# Design review: an antibody Fv against UPF0102 protein SE15_06040

The starting design was an antibody Fv set against the N-terminal region of UPF0102 protein SE15_06040, from Anaerolineae. All structures and binding outcomes here were predicted by computation, not measured.

Target: MKNYNHSLGSWGERLAAAYLAERGFEILERNFYTPYGELDLVIRRANEMVFVEVKTRSSEMFGWPELALTPKKRAHLLNAALYYLEQHPEFEGDWRIDVIAIRRVIGKKSPELLWIENVLA

Starting design: VH: QVQLVESGGGVVQPGRSLRLSCAASGFTFSNYDMHWVRQAPGKGLEWVAIIWYDGNNKYYADSVKGRFTISRDNSKNTLHLQMNSLRAEDTAIYYCARNLESRGGDDYIGLIAVWGQGTTVTVSS VL: QSVLTQPPSVSEAPRQRVTISCSGSSSNIGDYEINWYQQFPGKAPKLLIYYDDFRPSGVSDRFSGSKSGTSASLAISGLQSEDEAYYYCAADDSSRKSYVFGGGTKLTVL

Predicted complex (target, then binder):
């Protein structure tokens, strides 16, 4: 089936991918499934690999999506990232998990983006 | 550094064919969707075609559908445009172009951000 | 006839502000983010604004974008002679399954 995905989550992932790409990251994967859950974005710049969780909100509400990761979500993301790294032994650099939060508030013309690096540290 | 270098342009008569090539370097070519965009003399930009990173999906502008074929060779980091049944209105500079981000989403064309310098095709009697 | 409509030209004095409009439909600007490209004569286009109003590295904050409904605008403040170029809006279009460009606007700094 060929269609353009216009859901809120897909929109946020496209914006996050473009934002990261402009800052020099190559997007290696989107919506990558593992036995431990989905990796929203896998990106790389030189010897730095980043697993990015994307959270979006588009409503009349002010405020960011929930930025904290539950202990269960943290474990799933860590195991998913380790699964990906095991499948890519050619990669020998550093890695981390980041969160990108995106919101669009009624009355604003543009989305707002918050990038939180290394959330498991 | 990212580079896209087009070649294969020239002067041909209507009804004839040309094959354009684009040599890519400075990035992992097989991760990116690639485009052709053209610009007729003194005119605006017209998107021509996209090919997905793995070569499995292709979309064309209506003006070239059935006459042009986009293809890629990921082992040689090259993009191609086979242009058959050329018409006068196909006269343009043809740009090789790359999406800003590597492929990861489903069923969208995507943001063009990296451009070559173009190769000129003139279709004239 | 381009899918997205732009004025063919705009002009304004140095240090002033100019806007360039882009009008489309629900299948493009209505559903998708708008991007802007700058093209100097004889050169390839360059990405200027993406996803309505994000600027790539190296693009001056004098450039800004906005979108409302099926219309978008590029604003350039503090005009400089170096801003003389062609400007194109662009977006995905679901009904055409394609990327579509506006017809381009030539900016002249008086």
């Amino acid at each position: 089936m060929k269609n353009y995905n216009h859901s809120l989550g897909s929109w946020g992932e496209r914006l996050a991918a473009a934002y990261l790409a402009e800052r020099g990251f190559e997007i290696l994967e989107r919506n990558f499934y593992t036995p431990y859950g989905e990796l929203d974005l896998v990106i790389r710049r030189a010897n730095e690999m980043v697993f990015v969780e994307v959270k979006t909100r588009s409503s009349e509400m002010f405020g960011w999506p929930e930025l904290a990761l539950t202990p269960k979500k943290r474990a799933h993301l860590l195991n998913a990232a380790l699964y990906y790294l095991e499948q890519h032994p050619e990669f020998e650099g550093d890695w981390r998990i980041d969160v990108i939060a995106i919101r669009r508030v009624i009355g604003k013309k543009s989305p707002e983006l918050l990038w939180i690096e290394n959330v498991l540290a | 550094q990212v580079q896209l270098v087009e070649s294969g342009g020239g002067v041909v008569q209507p009804g004839r064919s040309l094959r354009l090539s684009c040599a890519a370097s400075g990035f992992t070519f097989s991760n990116y969707d690639m485009h052709w965009v053209r610009q007729a003399p003194g005119k605006g930009l017209e998107w021509v075609a996209i090919i997905w990173y793995d070569g499995n999906n292709k979309y064309y502008a209506d003006s070239v559908k059935g006459r042009f074929t986009i293809s890629r060779d990921n082992s040689k980091n090259t993009l191609h445009l086979q242009m058959n049944s050329l018409r006068a209105e196909d006269t343009a500079i043809y740009y090789c172009a790359r999406n800003l981000e590597s492929r990861g989403g489903d069923d969208y064309i995507g943001l063009i951000a990296v451009w070559g310098q173009g190769t000129t095709v003139t279709v004239s009697s | 006839q381009s899918v997205l409509t732009q004025p063919p030209s705009v002009s304004e004095a140095p240090r002033q502000r100019v806007t360039i409009s882009c009008s489309g439909s629900s299948s493009n600007i209505g559903d998708y983010e708008i991007n802007w490209y700058q093209q100097f004569p004889g050169k390839a286009p360059k990405l200027l604004i993406y996803y309505d109003d994000f600027r790539p590295s190296g693009v001056s904050d004098r450039f800004s974008g906005s979108k409302s409904g099926t219309s978008a605008s590029l604003a350039i403040s503090g005009l400089q002679s170096e801003d003389e170029a062609y400007y194109y809006c662009a977006a995905d279009d679901s009904s055409r399954k394609s990327y579509v460009f506006g017809g381009g606007t030539k900016l002249t700094v008086l």

Numbering runs sequentially along each chain. Heavy-chain Leu100 lay on the target helix at Ala18, Ala21 and Glu22, and light-chain Tyr50, Tyr51 and Phe54 covered more of that helix. Along the adjoining target strand, CDR-H1 hydrogen-bonded to Glu26, and heavy-chain Glu101 formed a salt bridge with Arg30. Both binder chains met the target's N-terminal loop around Tyr4. Each variant was compared with the template, meaning the best design up to that point.

## CDR-H3 and its surroundings

Heavy-chain G104D + D107H was predicted to be far worse than the template. Gly104 had grazed target Arg30, and Asp107 had rested against target Lys2 and Asn3. The variant could not be placed reliably. Lost glycine flexibility or rearranged charge may have disturbed the loop.

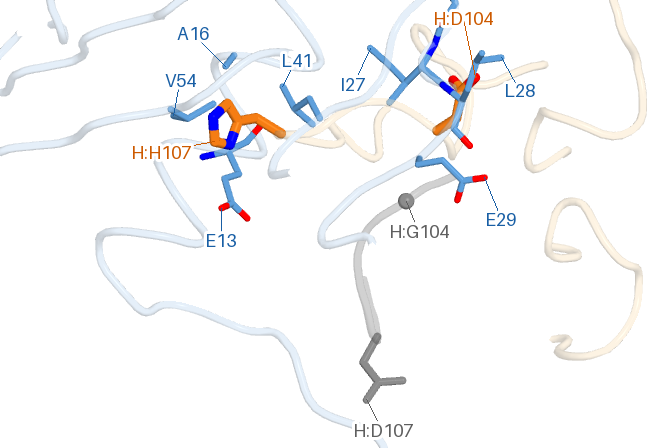
Heavy-chain G104D + D107H is overlaid on the template pose near target Glu26, Ile27 and Leu28, with old side chains gray, new ones orange and target residues blue. In every panel, a dashed line is a polar contact in that particular model; the text counts only contacts that most of the models share.

With heavy-chain L100V + light-chain S98W, the binder was expected to bind far less tightly. Leu100 had covered target Ala18, Ala21 and Glu22, while Ser98 only brushed target Tyr4. No dependable pose emerged. Valine may fall short of the shallow alanine patch, or tryptophan may crowd its neighbours.

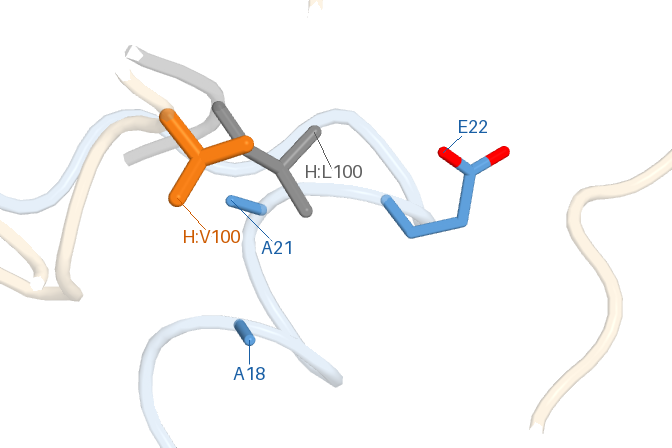
Heavy-chain L100V is overlaid on the template pose beside target Ala18, Ala21 and Glu22.

The binder bearing light-chain D53R + S57G was predicted to underperform the template badly. Asp53 had hydrogen-bonded to target Ser110, and the Ser57 backbone to target Glu22. The new binding mode was uncertain. Arginine brings bulk and reverses the charge, while glycine could loosen CDR-L2.

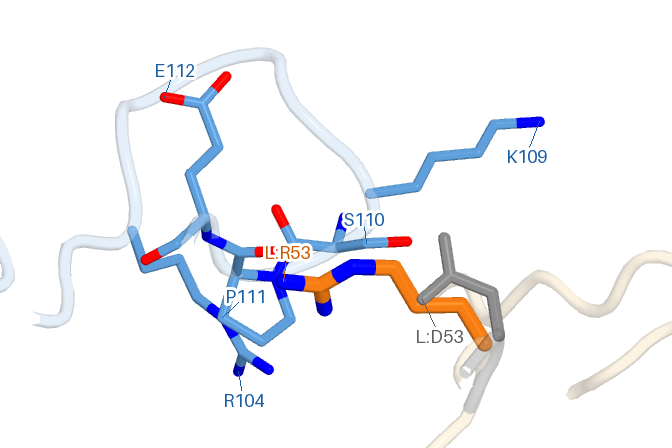
Light-chain D53R is overlaid on the template pose near target Lys109, Ser110 and Pro111.

Predicted affinity for the heavy-chain R103S + light-chain D92E variant went down. Arg103 had only skimmed target Ile27 and Arg30, as Asp92 had target Tyr4. With no trustworthy new pose, these marginal contacts did not explain the loss.

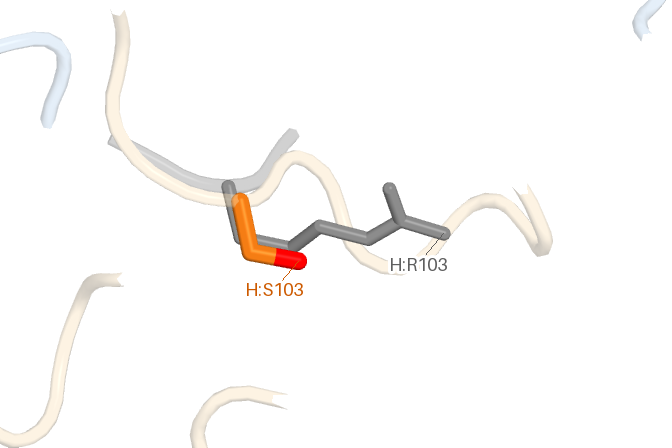
Heavy-chain R103S is shown with no target residue near enough to draw.

Heavy-chain T28R + L100F came out far worse than the template in the prediction. Thr28 had hydrogen-bonded to target Glu26, and Leu100 had sat on the helix. Arginine might in principle pair with that glutamate, but no reliable pose supported this. Either larger side chain may have been hard to accommodate.

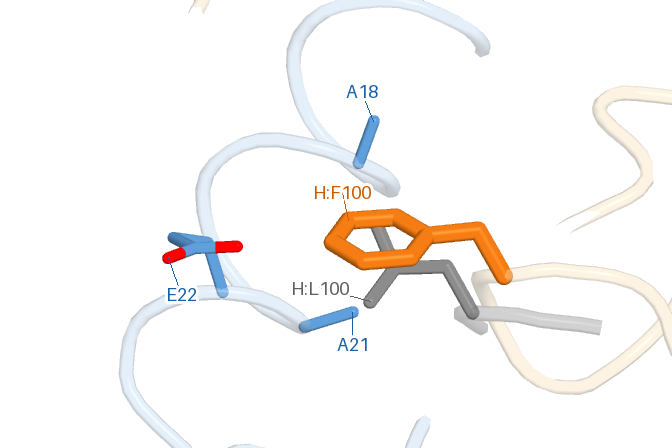
Heavy-chain L100F is shown beside target Ala18, Ala21 and Glu22.

With heavy-chain R103T + G105E, much weaker binding was expected. Both original residues had lightly touched target Arg30, and the variant's placement was unresolved. An altered loop shape or charge seemed likelier than the loss of a direct contact. The starting design remained the template.

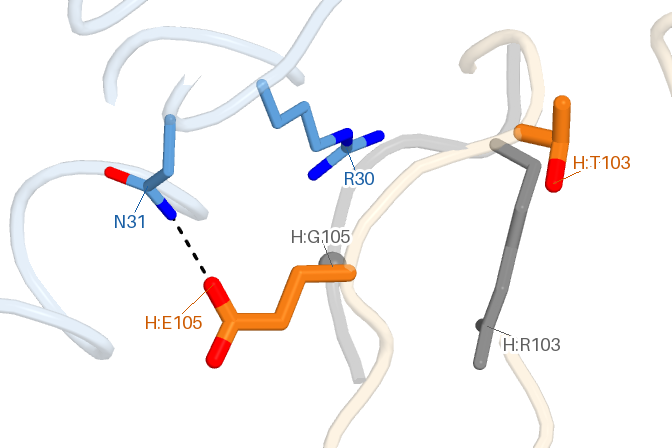
Heavy-chain R103T + G105E is shown near target Arg30 and Asn31.

## The light-chain rim

The binder bearing light-chain S57T + S94Q was predicted to outperform the template. Thr57 kept the backbone hydrogen bond to target Glu22 and also bonded to it through its side chain. Gln94 lost serine's contact with target Tyr4 and found no steady partner. Elsewhere, light-chain Glu33 gained a hydrogen bond to target Tyr4, and light-chain Lys97 reached target Met1. The benefit could have come from either site, and both swaps were carried forward.

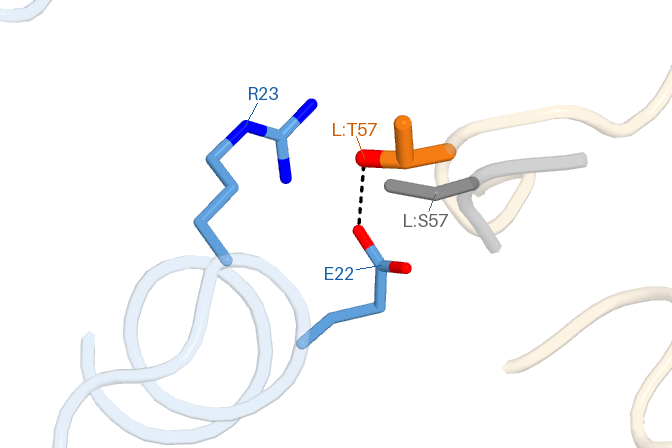
Light-chain S57T is shown beside target Glu22 and Arg23.

Predicted affinity for the heavy-chain Y59D + light-chain D53S variant went up. Position 59 grazed target Met1 before and after. Ser53 gave up aspartate's hydrogen bond to target Ser110, leaving only faint contact there and at Pro111. The contacts did not account for the gain. Both swaps entered the template.

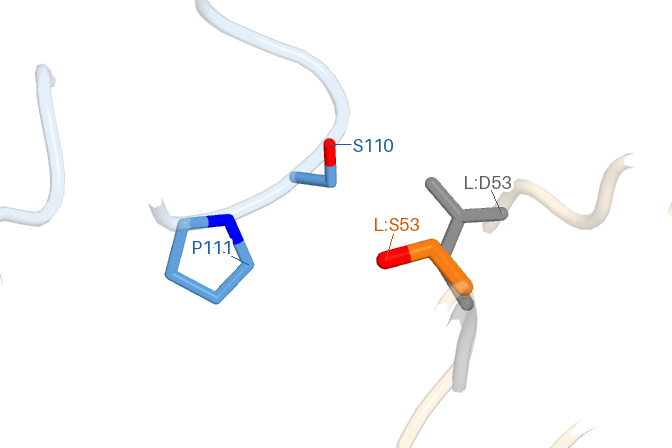
Light-chain D53S is shown beside target Ser110 and Pro111.

## The helix face and the strand edge

Heavy-chain L100E + light-chain Y32I was computed to be far worse than the template. Leu100 had covered the target's alanine patch, and Tyr32 had leaned on target Tyr4. No pose was convincing. Glutamate would put a charge on a nonpolar surface beside target Glu22, a plausible penalty, though the lost aromatic ring may also have mattered.

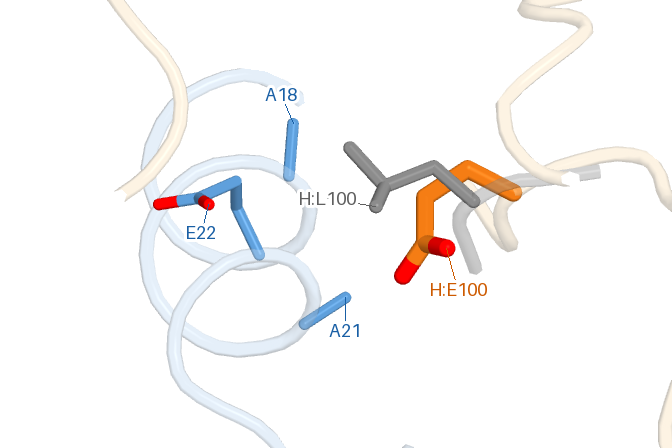
Heavy-chain L100E is overlaid on the template pose beside target Ala18, Ala21 and Glu22.

With heavy-chain S102F + light-chain Y32V, the binder was expected to bind far less tightly. Phe102 spread across target Ile27 through Arg30 but lost serine's hydrogen bond to the Ile27 backbone, and Val32 did not hold target Tyr4. The pose shifted. Despite new light-chain contacts with target Arg23 and Leu113, heavy-chain Glu101 lost its salt bridge to target Arg30. Broader packing apparently could not replace what was lost.

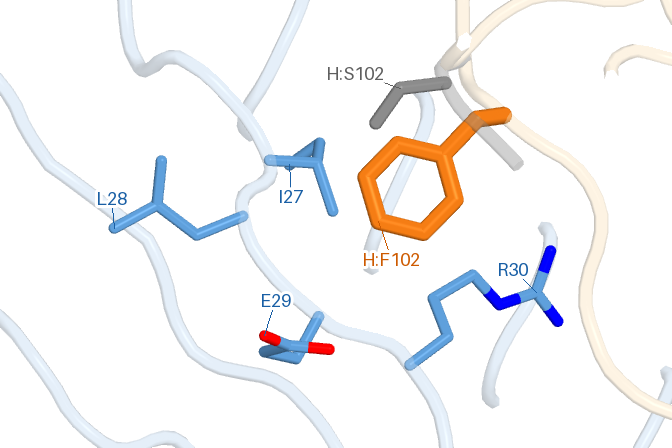
Heavy-chain S102F is shown along target Ile27, Leu28, Glu29 and Arg30, with the template overlaid on the new pose.

The binder bearing heavy-chain N31A + S102D was predicted to fall far below the template. Asn31 had hydrogen-bonded to target Glu26, and Ser102 to the target Ile27 backbone. The new contacts could not be established. Neither alanine nor charged aspartate has a side-chain hydrogen-bond donor, which may have weakened the hold on the strand.

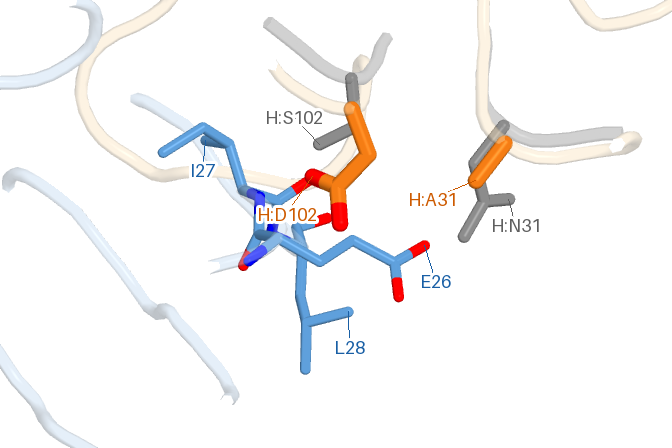
Heavy-chain N31A + S102D is overlaid on the template pose near target Glu26, Ile27 and Leu28.

Predicted affinity for the heavy-chain R103E + light-chain D92L variant dropped sharply. Arg103 had skirted target Ile27, Leu28 and Arg30, and Asp92 had just reached target Met1. The pose was again uncertain. Serine, threonine and glutamate at position 103 had all accompanied losses, suggesting a role for arginine's charge or its support of the loop, although none was tested alone.

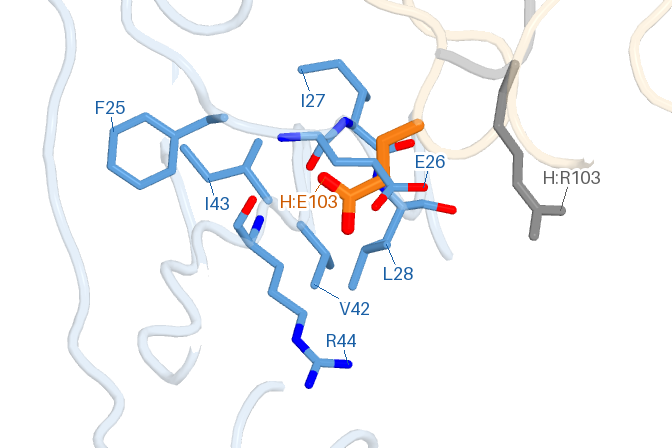
Heavy-chain R103E is overlaid on the template pose near target Glu26, Ile27 and Leu28.

Heavy-chain D33S + L100F was modelled as far worse than the template. Position 33 had no stable target contact either way, and Phe100 touched the same residues as leucine. However, heavy-chain Glu101 left target Ala18 and Ala21, and heavy-chain Ile109 left target Met1, while light-chain Glu33 gained target Trp11 and Arg14. Taken with valine and glutamate, this suggested that position 100 needed leucine's shape as well as its nonpolar character. The template was unchanged.

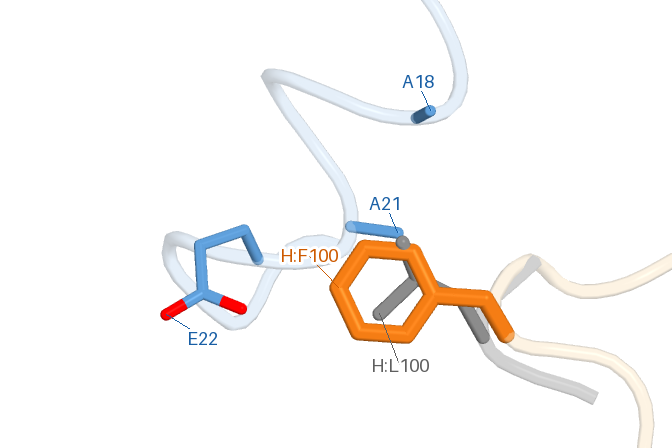
Heavy-chain L100F is shown against target Ala18, Ala21 and Glu22.

## The N-terminal loop and nearby helix

With heavy-chain D59Y + Y108H, the binder was expected to bind more tightly. The restored Tyr59 now lay against target Met1 and hydrogen-bonded to its backbone, where aspartate had scarcely reached. His108 kept tyrosine's contact with target Tyr4. Heavy-chain Asp106 also gained a backbone pairing and a salt bridge with target Lys2. A firmer hold on the N-terminus was a plausible cause, and both swaps were kept.

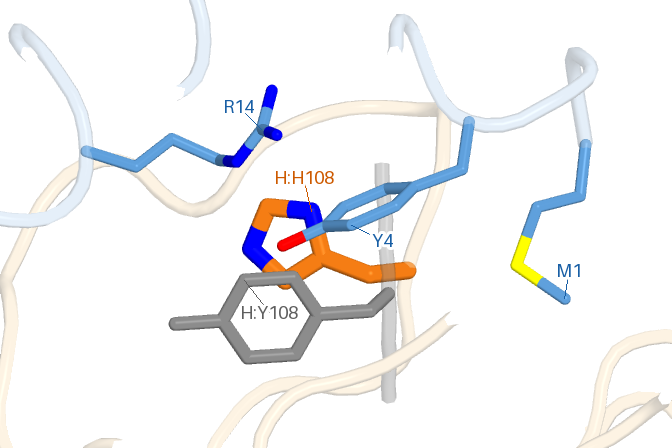
Heavy-chain Y108H is shown with target Met1, Tyr4 and Arg14.

The binder bearing light-chain Y51L + K97Q was predicted to underperform the template. Tyr51 had lain against target Arg14 and Leu15 and hydrogen-bonded to the backbone of Trp11 and Leu15. Leucine offered only packing, on target Leu15 and Ala18. Gln97 traded packing on target Met1 for a bond to its backbone, and light-chain Ser53 lost a hydrogen bond it had by then formed with target Ser110. The missing tyrosine hydroxyl may have contributed. Neither swap was kept.

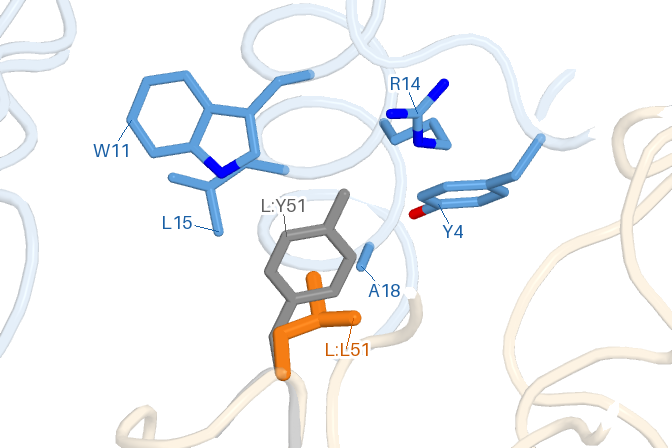
Light-chain Y51L is shown near target Trp11, Arg14, Leu15 and Ala18.

Predicted affinity for the heavy-chain G105P + D106R variant went up. Gly105 had lacked a steady partner, whereas proline settled against target Arg14 and Arg30. Arg106 kept the backbone pairing with target Lys2, although like charges now replaced the salt bridge. Heavy-chain Asp107 gained a salt bridge to target Arg14, which heavy-chain His108 also touched. Heavy-chain Ser102 lost its backbone bond to target Arg30. A stiffer, better-packed loop may have outweighed the costs, and both swaps were retained.

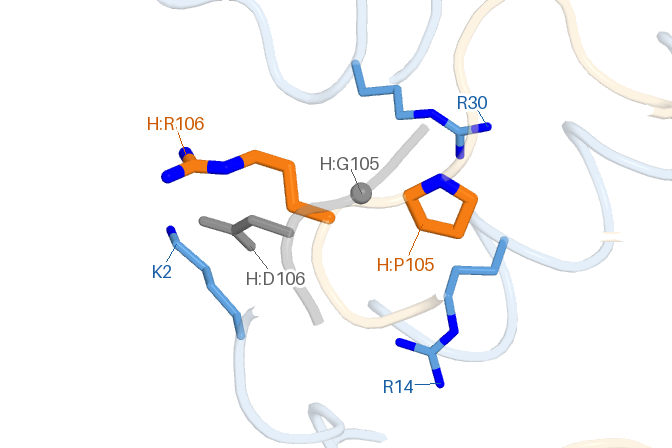
Heavy-chain G105P + D106R is shown with target Lys2, Arg14 and Arg30.

## The whole interface

That last variant was the best overall, predicted to be far better than the start, with a confidently modelled interface. It carried heavy-chain G105P + D106R + Y108H and light-chain D53S + S57T + S94Q.

Final design: VH: QVQLVESGGGVVQPGRSLRLSCAASGFTFSNYDMHWVRQAPGKGLEWVAIIWYDGNNKYYADSVKGRFTISRDNSKNTLHLQMNSLRAEDTAIYYCARNLESRGPRDHIGLIAVWGQGTTVTVSS VL: QSVLTQPPSVSEAPRQRVTISCSGSSSNIGDYEINWYQQFPGKAPKLLIYYDSFRPTGVSDRFSGSKSGTSASLAISGLQSEDEAYYYCAADDQSRKSYVFGGGTKLTVL

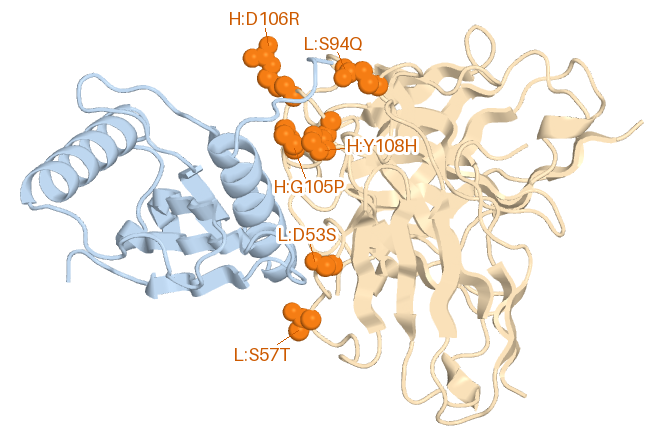
The final complex is shown with the target pale blue, the binder pale orange and side chains that differ from the start as orange spheres.

Because swaps came in pairs, preferences at single positions remained inferences. On the target helix, the predictions favored leucine at heavy-chain 100, supported by light-chain aromatics Tyr50, Tyr51 and Phe54, with light-chain Thr57 bonding to target Glu22. On the strand, they favored small hydrogen-bond donors at heavy-chain 28, 31 and 102, with heavy-chain Glu101 paired to target Arg30 and heavy-chain Arg103 preserved.

Around the target's N-terminus, the favored arrangement combined heavy-chain Tyr59 on target Met1, backbone pairing from heavy-chain 106 to target Lys2, and the rings of light-chain Tyr32 and heavy-chain His108 on target Tyr4. Light-chain Gln94 ended up hydrogen-bonding along that loop, while heavy-chain Pro105 and Asp107 engaged target Arg14.

The predictions disfavored variants that resized heavy-chain Leu100, put bulk at heavy-chain 102, added acidic residues across heavy-chain 100 to 105, or replaced light-chain Tyr32 or Tyr51 with aliphatic side chains.